The target is the Rho-binding antiterminator from Sodalis. The site of interest spans an acidic helical surface, the loops beside it and a pair of strands joined by a basic turn.

Target sequence: MTMNEEYQPINCDDYDNLELACTRHWVLNLTLRNGETVTGAAREMLSRKRVEYLVIEQAGVSQDIRLDHIASFTHPELGTVVVSAE

The starting design is a helical minibinder of 63 residues: NHNQQFDEEAEDIALKIWRARKRLARALKNGGPKRRDRLKKIIKKIYKIGLDIIRLIAAILNQ

Co-folded model of the target and the binder:
Amino acid sequence: MTMNEEYQPINCDDYDNLELACTRHWVLNLTLRNGETVTGAAREMLSRKRVEYLVIEQAGVSQDIRLDHIASFTHPELGTVVVSAE
Amino acid sequence: NHNQQFDEEAEDIALKIWRARKRLARALKNGGPKRRDRLKKIIKKIYKIGLDIIRLIAAILNQ
Repeated sequence: MTMNEEYQPINCDDYDNLELACTRHWVLNLTLRNGETVTGAAREMLSRKRVEYLVIEQAGVSQDIRLDHIASFTHPELGTVVVSAE
Repeated sequence: NHNQQFDEEAEDIALKIWRARKRLARALKNGGPKRRDRLKKIIKKIYKIGLDIIRLIAAILNQ
């Protein structure tokens, strides 16, 4: 995954589940496509220059995660959602 | 600067429109009894996009 990687929009249903998580302030467990895991509160969805991000907060520290870098996310209300391209 | 920020907001709105079109295309492809509910959700998203456009235009006019 390099700085020249073309953004691939994720499936709209997967996007909508992440948006719901932000509305409900759910804590999500994310597995990224590089194998890393991230746990944090879903805060907002944003986009810049047509790249979409999820803002995750853990212990007061926020990070923006490209939606196409997310392989899956888990919450008790959703189970595990495997992210697919649109 | 304000013009660059407004351009970025317009690009973000364009992405929402692109997603609305994708949701519509999928609803047409996957007919059946839930199509009406899917279309109602798409209408709500389109309404919100309209509000974003109005807000952006208002911001530009008030700079």

All structures and binding effects here are predictions from modelled interfaces, not measurements. Each variant is made from the running best and compared with it, beginning with the starting design.

## Variant 1: Lys45→Gln

Lys45→Gln, in the binder's second helix, has a negative predicted effect. The lysine forms salt bridges with target Asp16 and Glu19, while the neutral glutamine finds no lasting partner. Binder Lys22 and Arg23 pick up contacts elsewhere, but apparently these do not make up for the lost charge pairing. Lys45 stays.

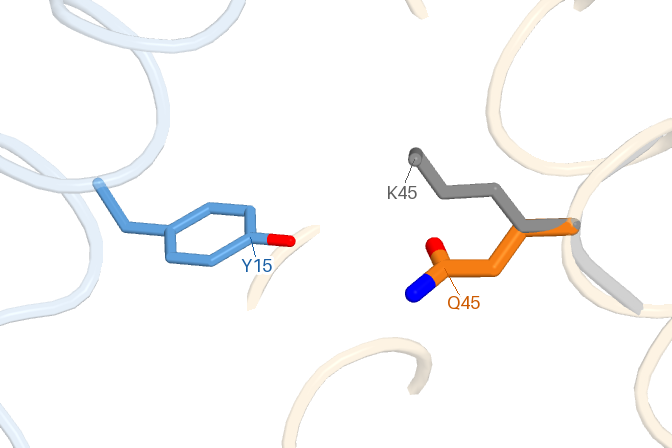
Lys45→Gln near target Tyr15, with the old binder laid onto the new pose, the old side chain gray, the new one orange and the target blue. Only one of the repeated predictions is pictured each time, with dashes for its possible hydrogen bonds; the text follows the consensus of the predictions, so the two can differ.

## Variant 2: Ala14→Leu, Trp18→Tyr, Lys45→Ile

Together, Ala14→Leu, Trp18→Tyr and Lys45→Ile are predicted to be strongly negative. In the running best's first helix, Ala14 only grazes target Arg50, and Trp18 lies against target Pro9 and Glu86. Tyrosine offers a smaller ring, and isoleucine cannot keep Lys45's salt bridges. The variant cannot be placed reliably on the target, and no single edit can be blamed.

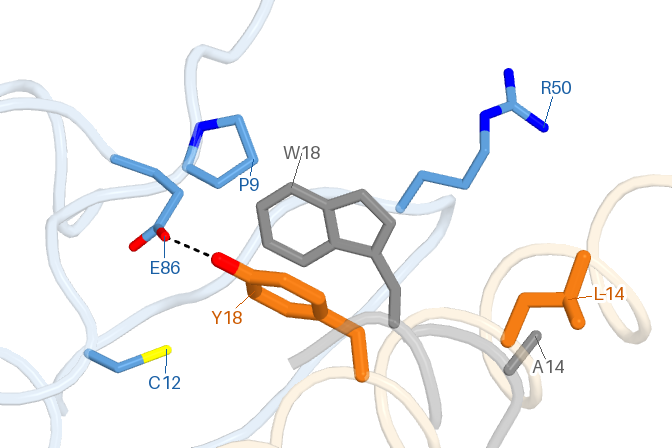
Trp18→Tyr and Ala14→Leu, with target Pro9, Cys12, Arg50 and Glu86.

## Variant 3: Leu15→Arg

The predicted effect of Leu15→Arg is strongly negative. This first-helix leucine rests against target Arg50 and Glu52. Arginine replaces a compact hydrophobic group with a long, positive one beside the target's own arginine. Repulsion and poorer packing are plausible causes, though the new binding geometry is uncertain.

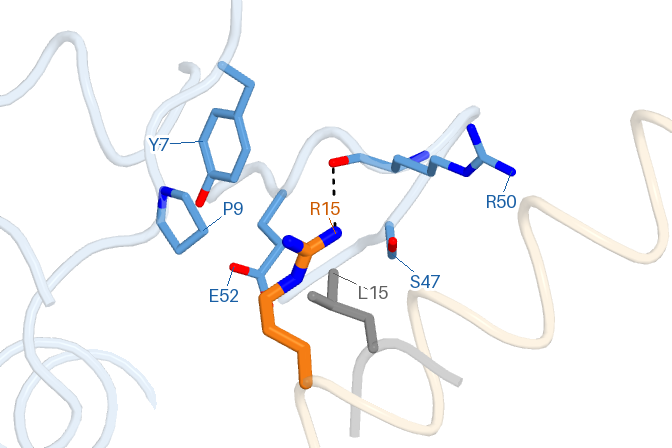
Leu15→Arg among target residues including Ser47, Arg50 and Glu52.

## Variant 4: Arg19→Val

Arg19→Val also has a large negative predicted effect. From the first helix, Arg19 donates a hydrogen bond to the backbone of target Ile10, lies against target Cys12 and Tyr15, and forms a salt bridge with target Glu52. Short, nonpolar valine can supply neither polar interaction, which may be why no convincing complex emerges.

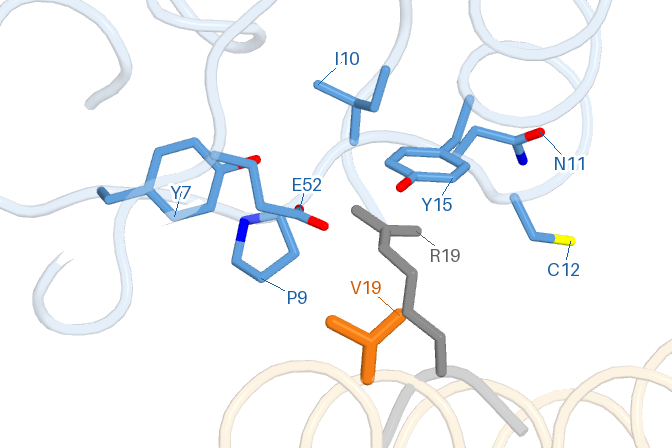
Arg19→Val, with target Ile10, Cys12, Tyr15 and Glu52 among the residues shown.

## Variant 5: Glu11→Arg, Asp12→Thr, Arg19→Tyr

Combining Glu11→Arg, Asp12→Thr and Arg19→Tyr gives a strongly negative prediction. Early in the first helix, Glu11 normally pairs with target Arg50, and Asp12 hydrogen-bonds to target Ser47. The edits reverse one charge, remove the next and take away Arg19's charged tip. Any of these could matter, and the resulting pose is too uncertain to interpret.

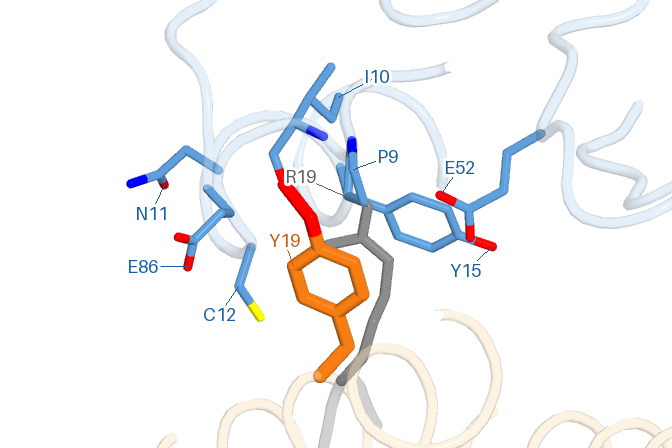
Arg19→Tyr beside target residues including Ile10, Cys12, Tyr15 and Glu52.

## Variant 6: Arg19→Lys

For Arg19→Lys, the predicted effect is strongly negative, with no dependable bound pose. Lysine keeps the positive charge but ends in a small amine, whereas arginine's flat guanidinium group donates hydrogen bonds across a wider span. Charge alone seems insufficient: reaching both the target's Ile10 backbone and its Glu52 probably takes arginine's shape.

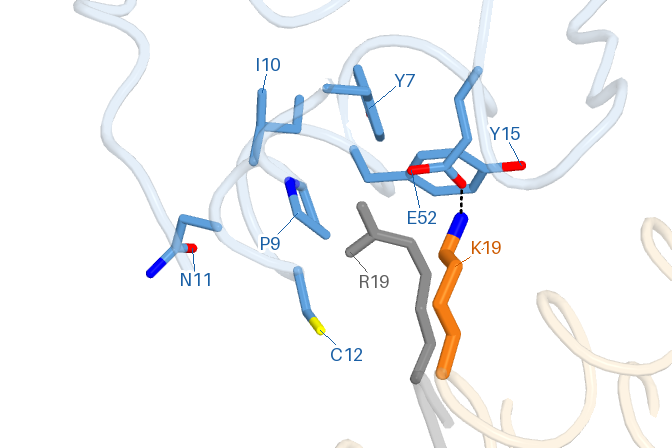
Arg19→Lys and nearby target residues, including Ile10, Tyr15 and Glu52.

## Variant 7: Glu11→Arg, Leu15→Val, Lys22→Asn

Glu11→Arg, Leu15→Val and Lys22→Asn have a large negative predicted effect as a group. The first puts a like charge near target Arg50, the second shortens the side chain resting on target Arg50 and Glu52, and the third removes a lysine that touches target Glu86. The binder's placement becomes unclear, and the three contributions cannot be separated.

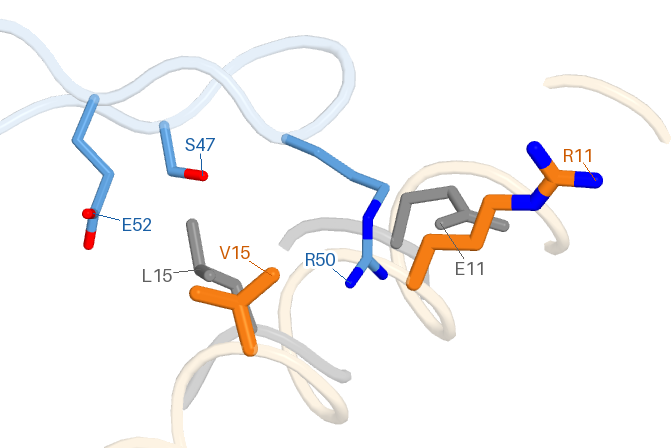
Leu15→Val and Glu11→Arg, with target Ser47, Arg50 and Glu52.

## Variant 8: Leu15→Tyr, Arg19→Phe, Lys22→Asn

With Leu15→Tyr, Arg19→Phe and Lys22→Asn, the prediction is negative. Aromatic rings replace both binder residues that meet target Glu52, and phenylalanine cannot reproduce Arg19's polar bonds. The setback is smaller than for the single edits at binder positions 15 and 19, but there is no trustworthy pose to explain why.

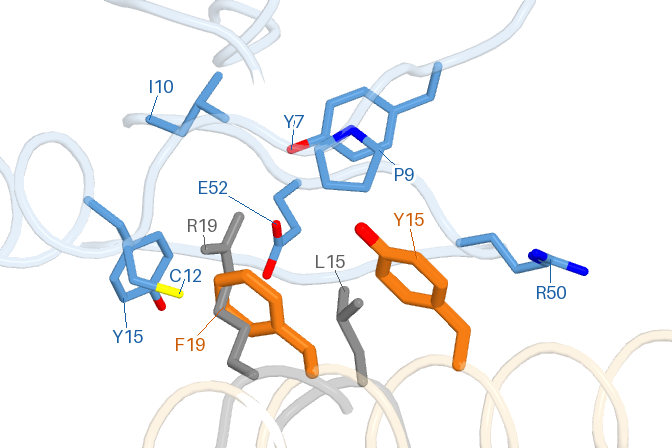
Binder Arg19→Phe and Leu15→Tyr, with target residues including Ile10, Tyr15, Arg50 and Glu52.

## Variant 9: Asp12→Ala, Arg19→Leu, Arg26→Met

The prediction for Asp12→Ala, Arg19→Leu and Arg26→Met is strongly negative. All three exchange charged side chains for nonpolar ones, removing the groups that bond to target Ser47, Ile10 and Glu52 and, in Arg26's case, to target Asp13 and Glu86. No clear binding mode remains. Losing Arg19 might be enough, judging by its single edits.

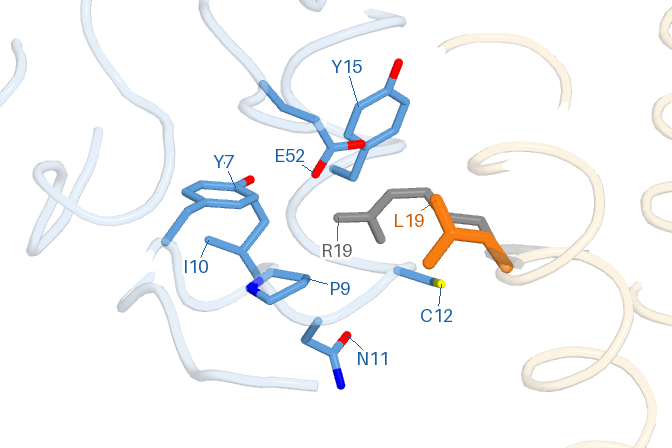
Arg19→Leu, laid onto the earlier design's pose, near target Ile10, Cys12, Tyr15 and Glu52.

## Variant 10: Arg19→Trp

Arg19→Trp comes out strongly negative in the prediction, and its position on the target is unresolved. Tryptophan is large and flat and can donate a hydrogen bond, but it has no charge for target Glu52. Taken with valine and lysine, it suggests that this spot needs reach, charge and hydrogen bonding together.

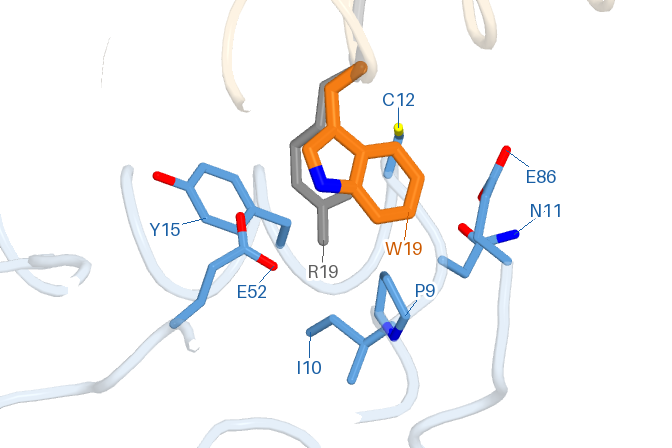
Arg19→Trp, laid onto the earlier design's pose, beside target Ile10, Cys12, Tyr15 and Glu52.

## Variant 11: Glu11→Met

The predicted effect of Glu11→Met is essentially neutral. Glutamate both lies along target Arg50 and forms a salt bridge with it, while methionine keeps only the packing. The bridge may contribute little, or methionine's nonpolar surface may compensate for it. The running best keeps Glu11.

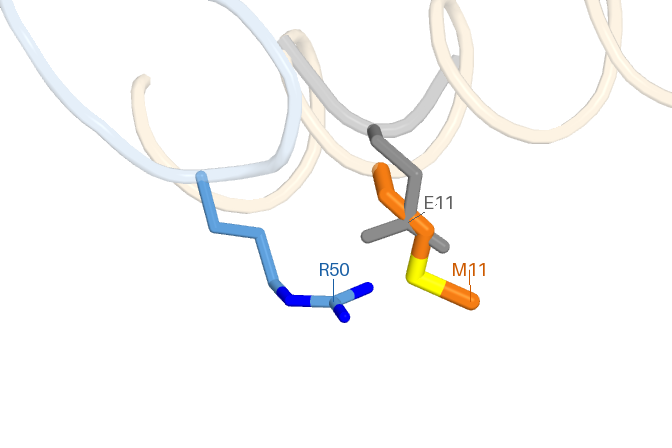
Glu11→Met next to target Arg50.

## Variant 12: Ala14→Arg, Leu15→Arg, Arg23→Leu

A strongly negative prediction follows from Ala14→Arg, Leu15→Arg and Arg23→Leu. Two positive charges arrive near target Arg50, while binder position 23 loses the charge that pairs with target Asp16. The modelled complex is unreliable. Leu15→Arg is very costly alone, so this says little about the other two edits.

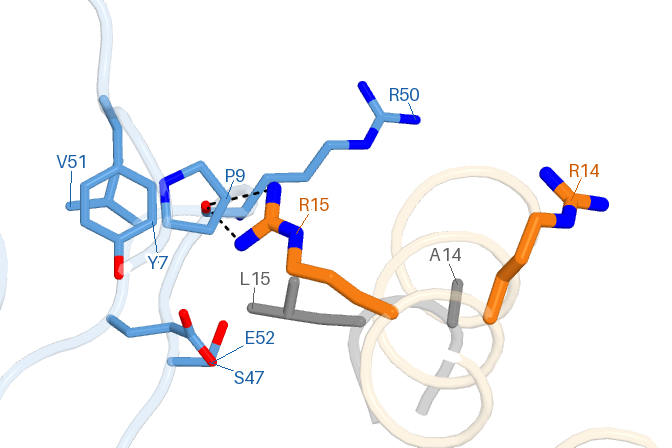
Leu15→Arg and Ala14→Arg, with target residues including Arg50, Val51 and Glu52.

## Variant 13: Arg23→Phe

Arg23→Phe has a negative predicted effect. This first-helix arginine touches target Cys12 and bridges to target Asp16, whereas phenylalanine leans on target Tyr15 and Asp16 without pairing with the acid. Nearby, binder Lys22 and Lys41 gain salt bridges, and binder Arg19 loses touch with target Cys12. The rearrangement appears not to repay the lost charge.

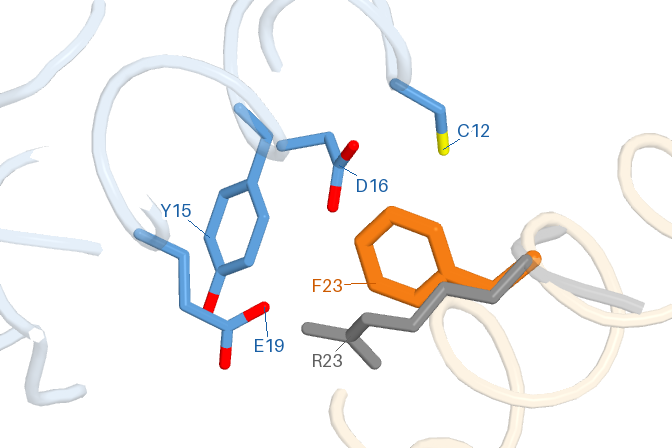
Arg23→Phe with target Cys12, Tyr15, Asp16 and Glu19, the old binder laid onto the new pose.

## Variant 14: Arg23→His

The prediction for Arg23→His is negative too. Histidine is shorter than arginine and mostly uncharged at neutral pH, making it a poor partner for target Asp16. Its contacts cannot be assigned with confidence, but both ring substitutions point to a preference for a long, positive side chain here.

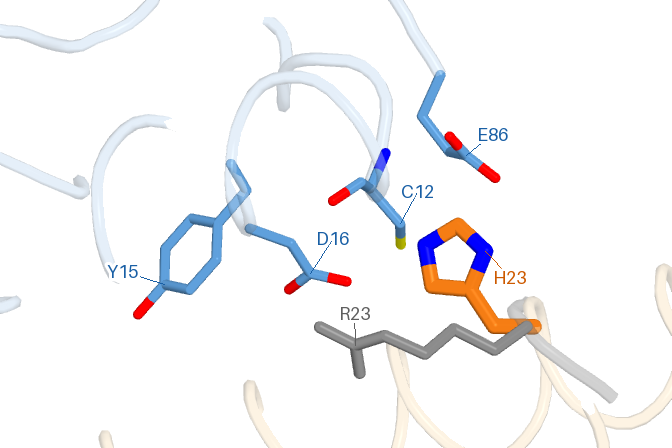
Arg23→His, laid onto the earlier design's pose, with target Cys12, Tyr15, Asp16 and Glu86.

## Variant 15: Arg26→Pro

Arg26→Pro produces a large negative predicted effect. It removes the side chain that bridges to target Asp13 and Glu86, and proline also lacks the backbone hydrogen used in helical hydrogen bonding. Distortion of the first helix is a reasonable suspect, although no settled pose confirms it. The starting design remains the running best.

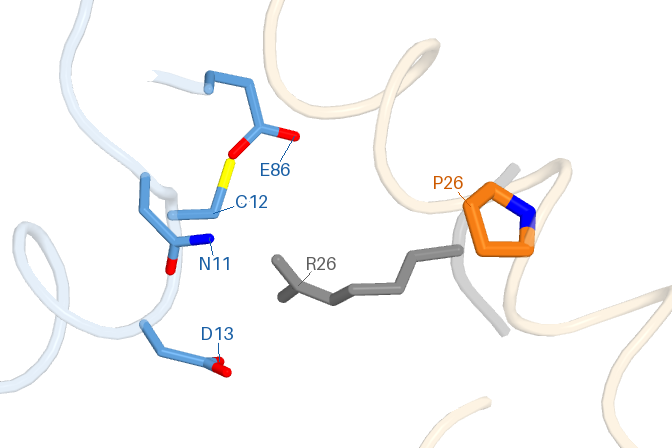
Arg26→Pro, laid onto the earlier design's pose, with target Asn11, Cys12, Asp13 and Glu86.

## Variant 16: Asp7→Gln, Lys34→Asp, Lys41→Arg

Together, Asp7→Gln, Lys34→Asp and Lys41→Arg have a positive predicted effect. Binder positions 7 and 34 make no persistent target contact before or after. Lys41 has none either, but Arg41 reaches from the second helix to form salt bridges with target Asp16 and Glu19 and lies against target Glu19, Leu20 and Thr23.

Elsewhere, binder Lys45 gives up its bridge to target Glu19, binder Lys22 gains one to target Glu86, and binder Lys16 and Arg23 meet target Ser47 and Tyr15, respectively. Arg41 is the most visible change, but it is not tested alone, so the gain belongs to the set. All three edits enter the running best.

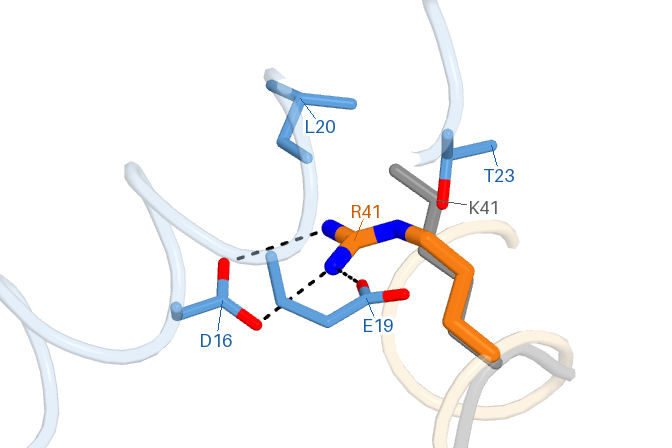
Lys41→Arg with target Asp16, Glu19, Leu20 and Thr23, the old binder laid onto the new pose.

## Variant 17: Arg26→Tyr

Arg26→Tyr is predicted to be about neutral. In the new running best, Arg26 rests on target Asp13 and forms a salt bridge with it. Tyrosine preserves the packing alone, suggesting that the charge is dispensable and that proline's problem lies more in the backbone. The edit is not kept.

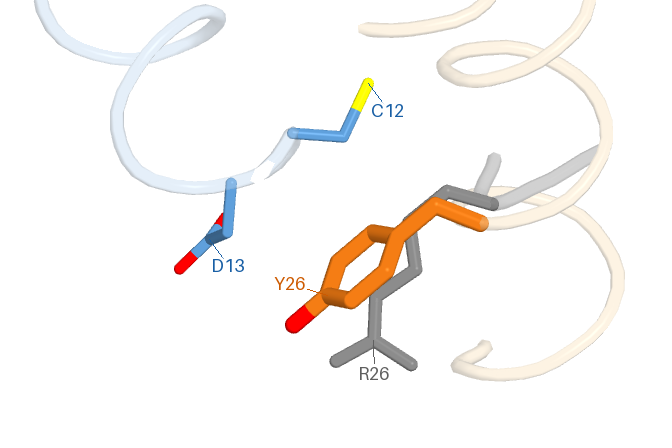
Arg26→Tyr beside target Cys12 and Asp13.

## Variant 18: Trp18→Phe, Lys22→Arg, Arg41→Tyr

The combined predicted effect of Trp18→Phe, Lys22→Arg and Arg41→Tyr is strongly negative. The ring against target Pro9 shrinks, the positive partner of target Glu86 changes shape, and the charge facing target Asp16 and Glu19 from position 41 disappears. Without a credible bound structure, the cause stays open. The running best is unchanged.

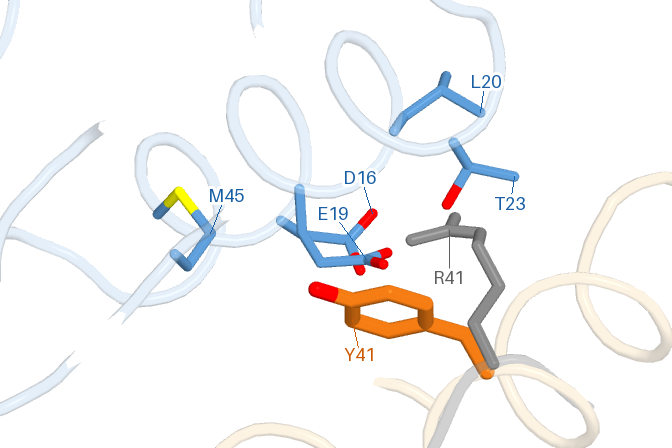
Arg41→Tyr, laid onto the earlier design's pose, near target Asp16, Glu19, Leu20 and Thr23.

## Variant 19: Arg26→Ser

For Arg26→Ser, the predicted effect is positive. Serine replaces arginine's packing and salt bridge at target Asp13 with a hydrogen bond to the same residue. A short hydroxyl side chain may satisfy this acid without the cost of ordering a long, flexible one. That would fit tyrosine's neutral result, since it sheds the charge but gains no hydrogen bond. Ser26 is kept.

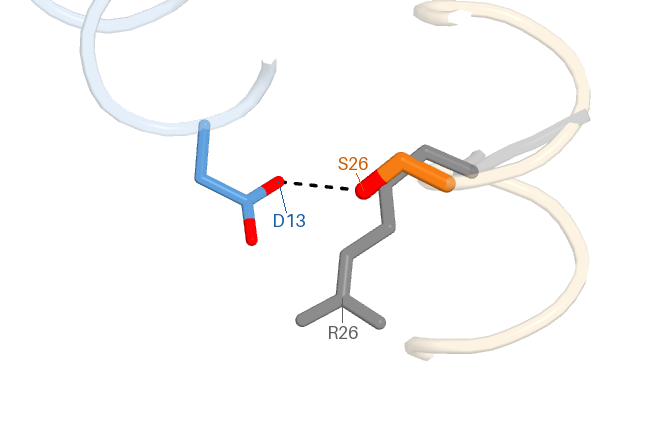
Arg26→Ser next to target Asp13.

## What this target wants from a binder

The best design overall is variant 19, carrying Asp7→Gln, Arg26→Ser, Lys34→Asp and Lys41→Arg. Relative to the start, the predicted effect is strongly positive, and the interface is modelled with confidence.

Final sequence: NHNQQFQEEAEDIALKIWRARKRLASALKNGGPDRRDRLKRIIKKIYKIGLDIIRLIAAILNQ

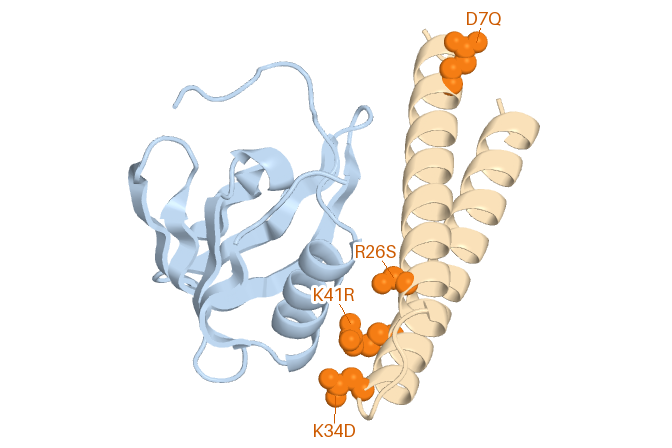
The final complex, with the target pale blue, the binder pale orange and side chains that differ from the start as orange spheres.

Most consistently, the predictions favor arginine at binder position 19, linking the target's Ile10 backbone, Tyr15 and Glu52. They also favor hydrophobic leucine at position 15, against target Arg50 and Glu52. Binder Trp18 covers target Pro9 and Glu86, binder Lys22 pairs with that same glutamate, and binder Asp12 now hydrogen-bonds to the backbone of target Lys49 and Arg50. These three are edited only in combinations, so their individual needs are less certain.

Along the target's acidic helix, the predictions favor long, positive side chains. Binder Arg23 and Arg41 both pair with target Asp16 and Glu19, and lysine outperforms glutamine at position 45 in the starting design. The final model also joins binder Arg38 to target Asp13 and Asp16, and binder Asp37 to target Arg24, though neither position is tested. Some salt bridges look optional: binder position 11 tolerates methionine, and position 26 does best with a small hydrogen-bond donor.

The changes to avoid, according to the predictions, are replacing binder Arg19, even with lysine, putting arginine at position 15, removing the positive charge at 23 or 45, and placing proline in the helix at 26.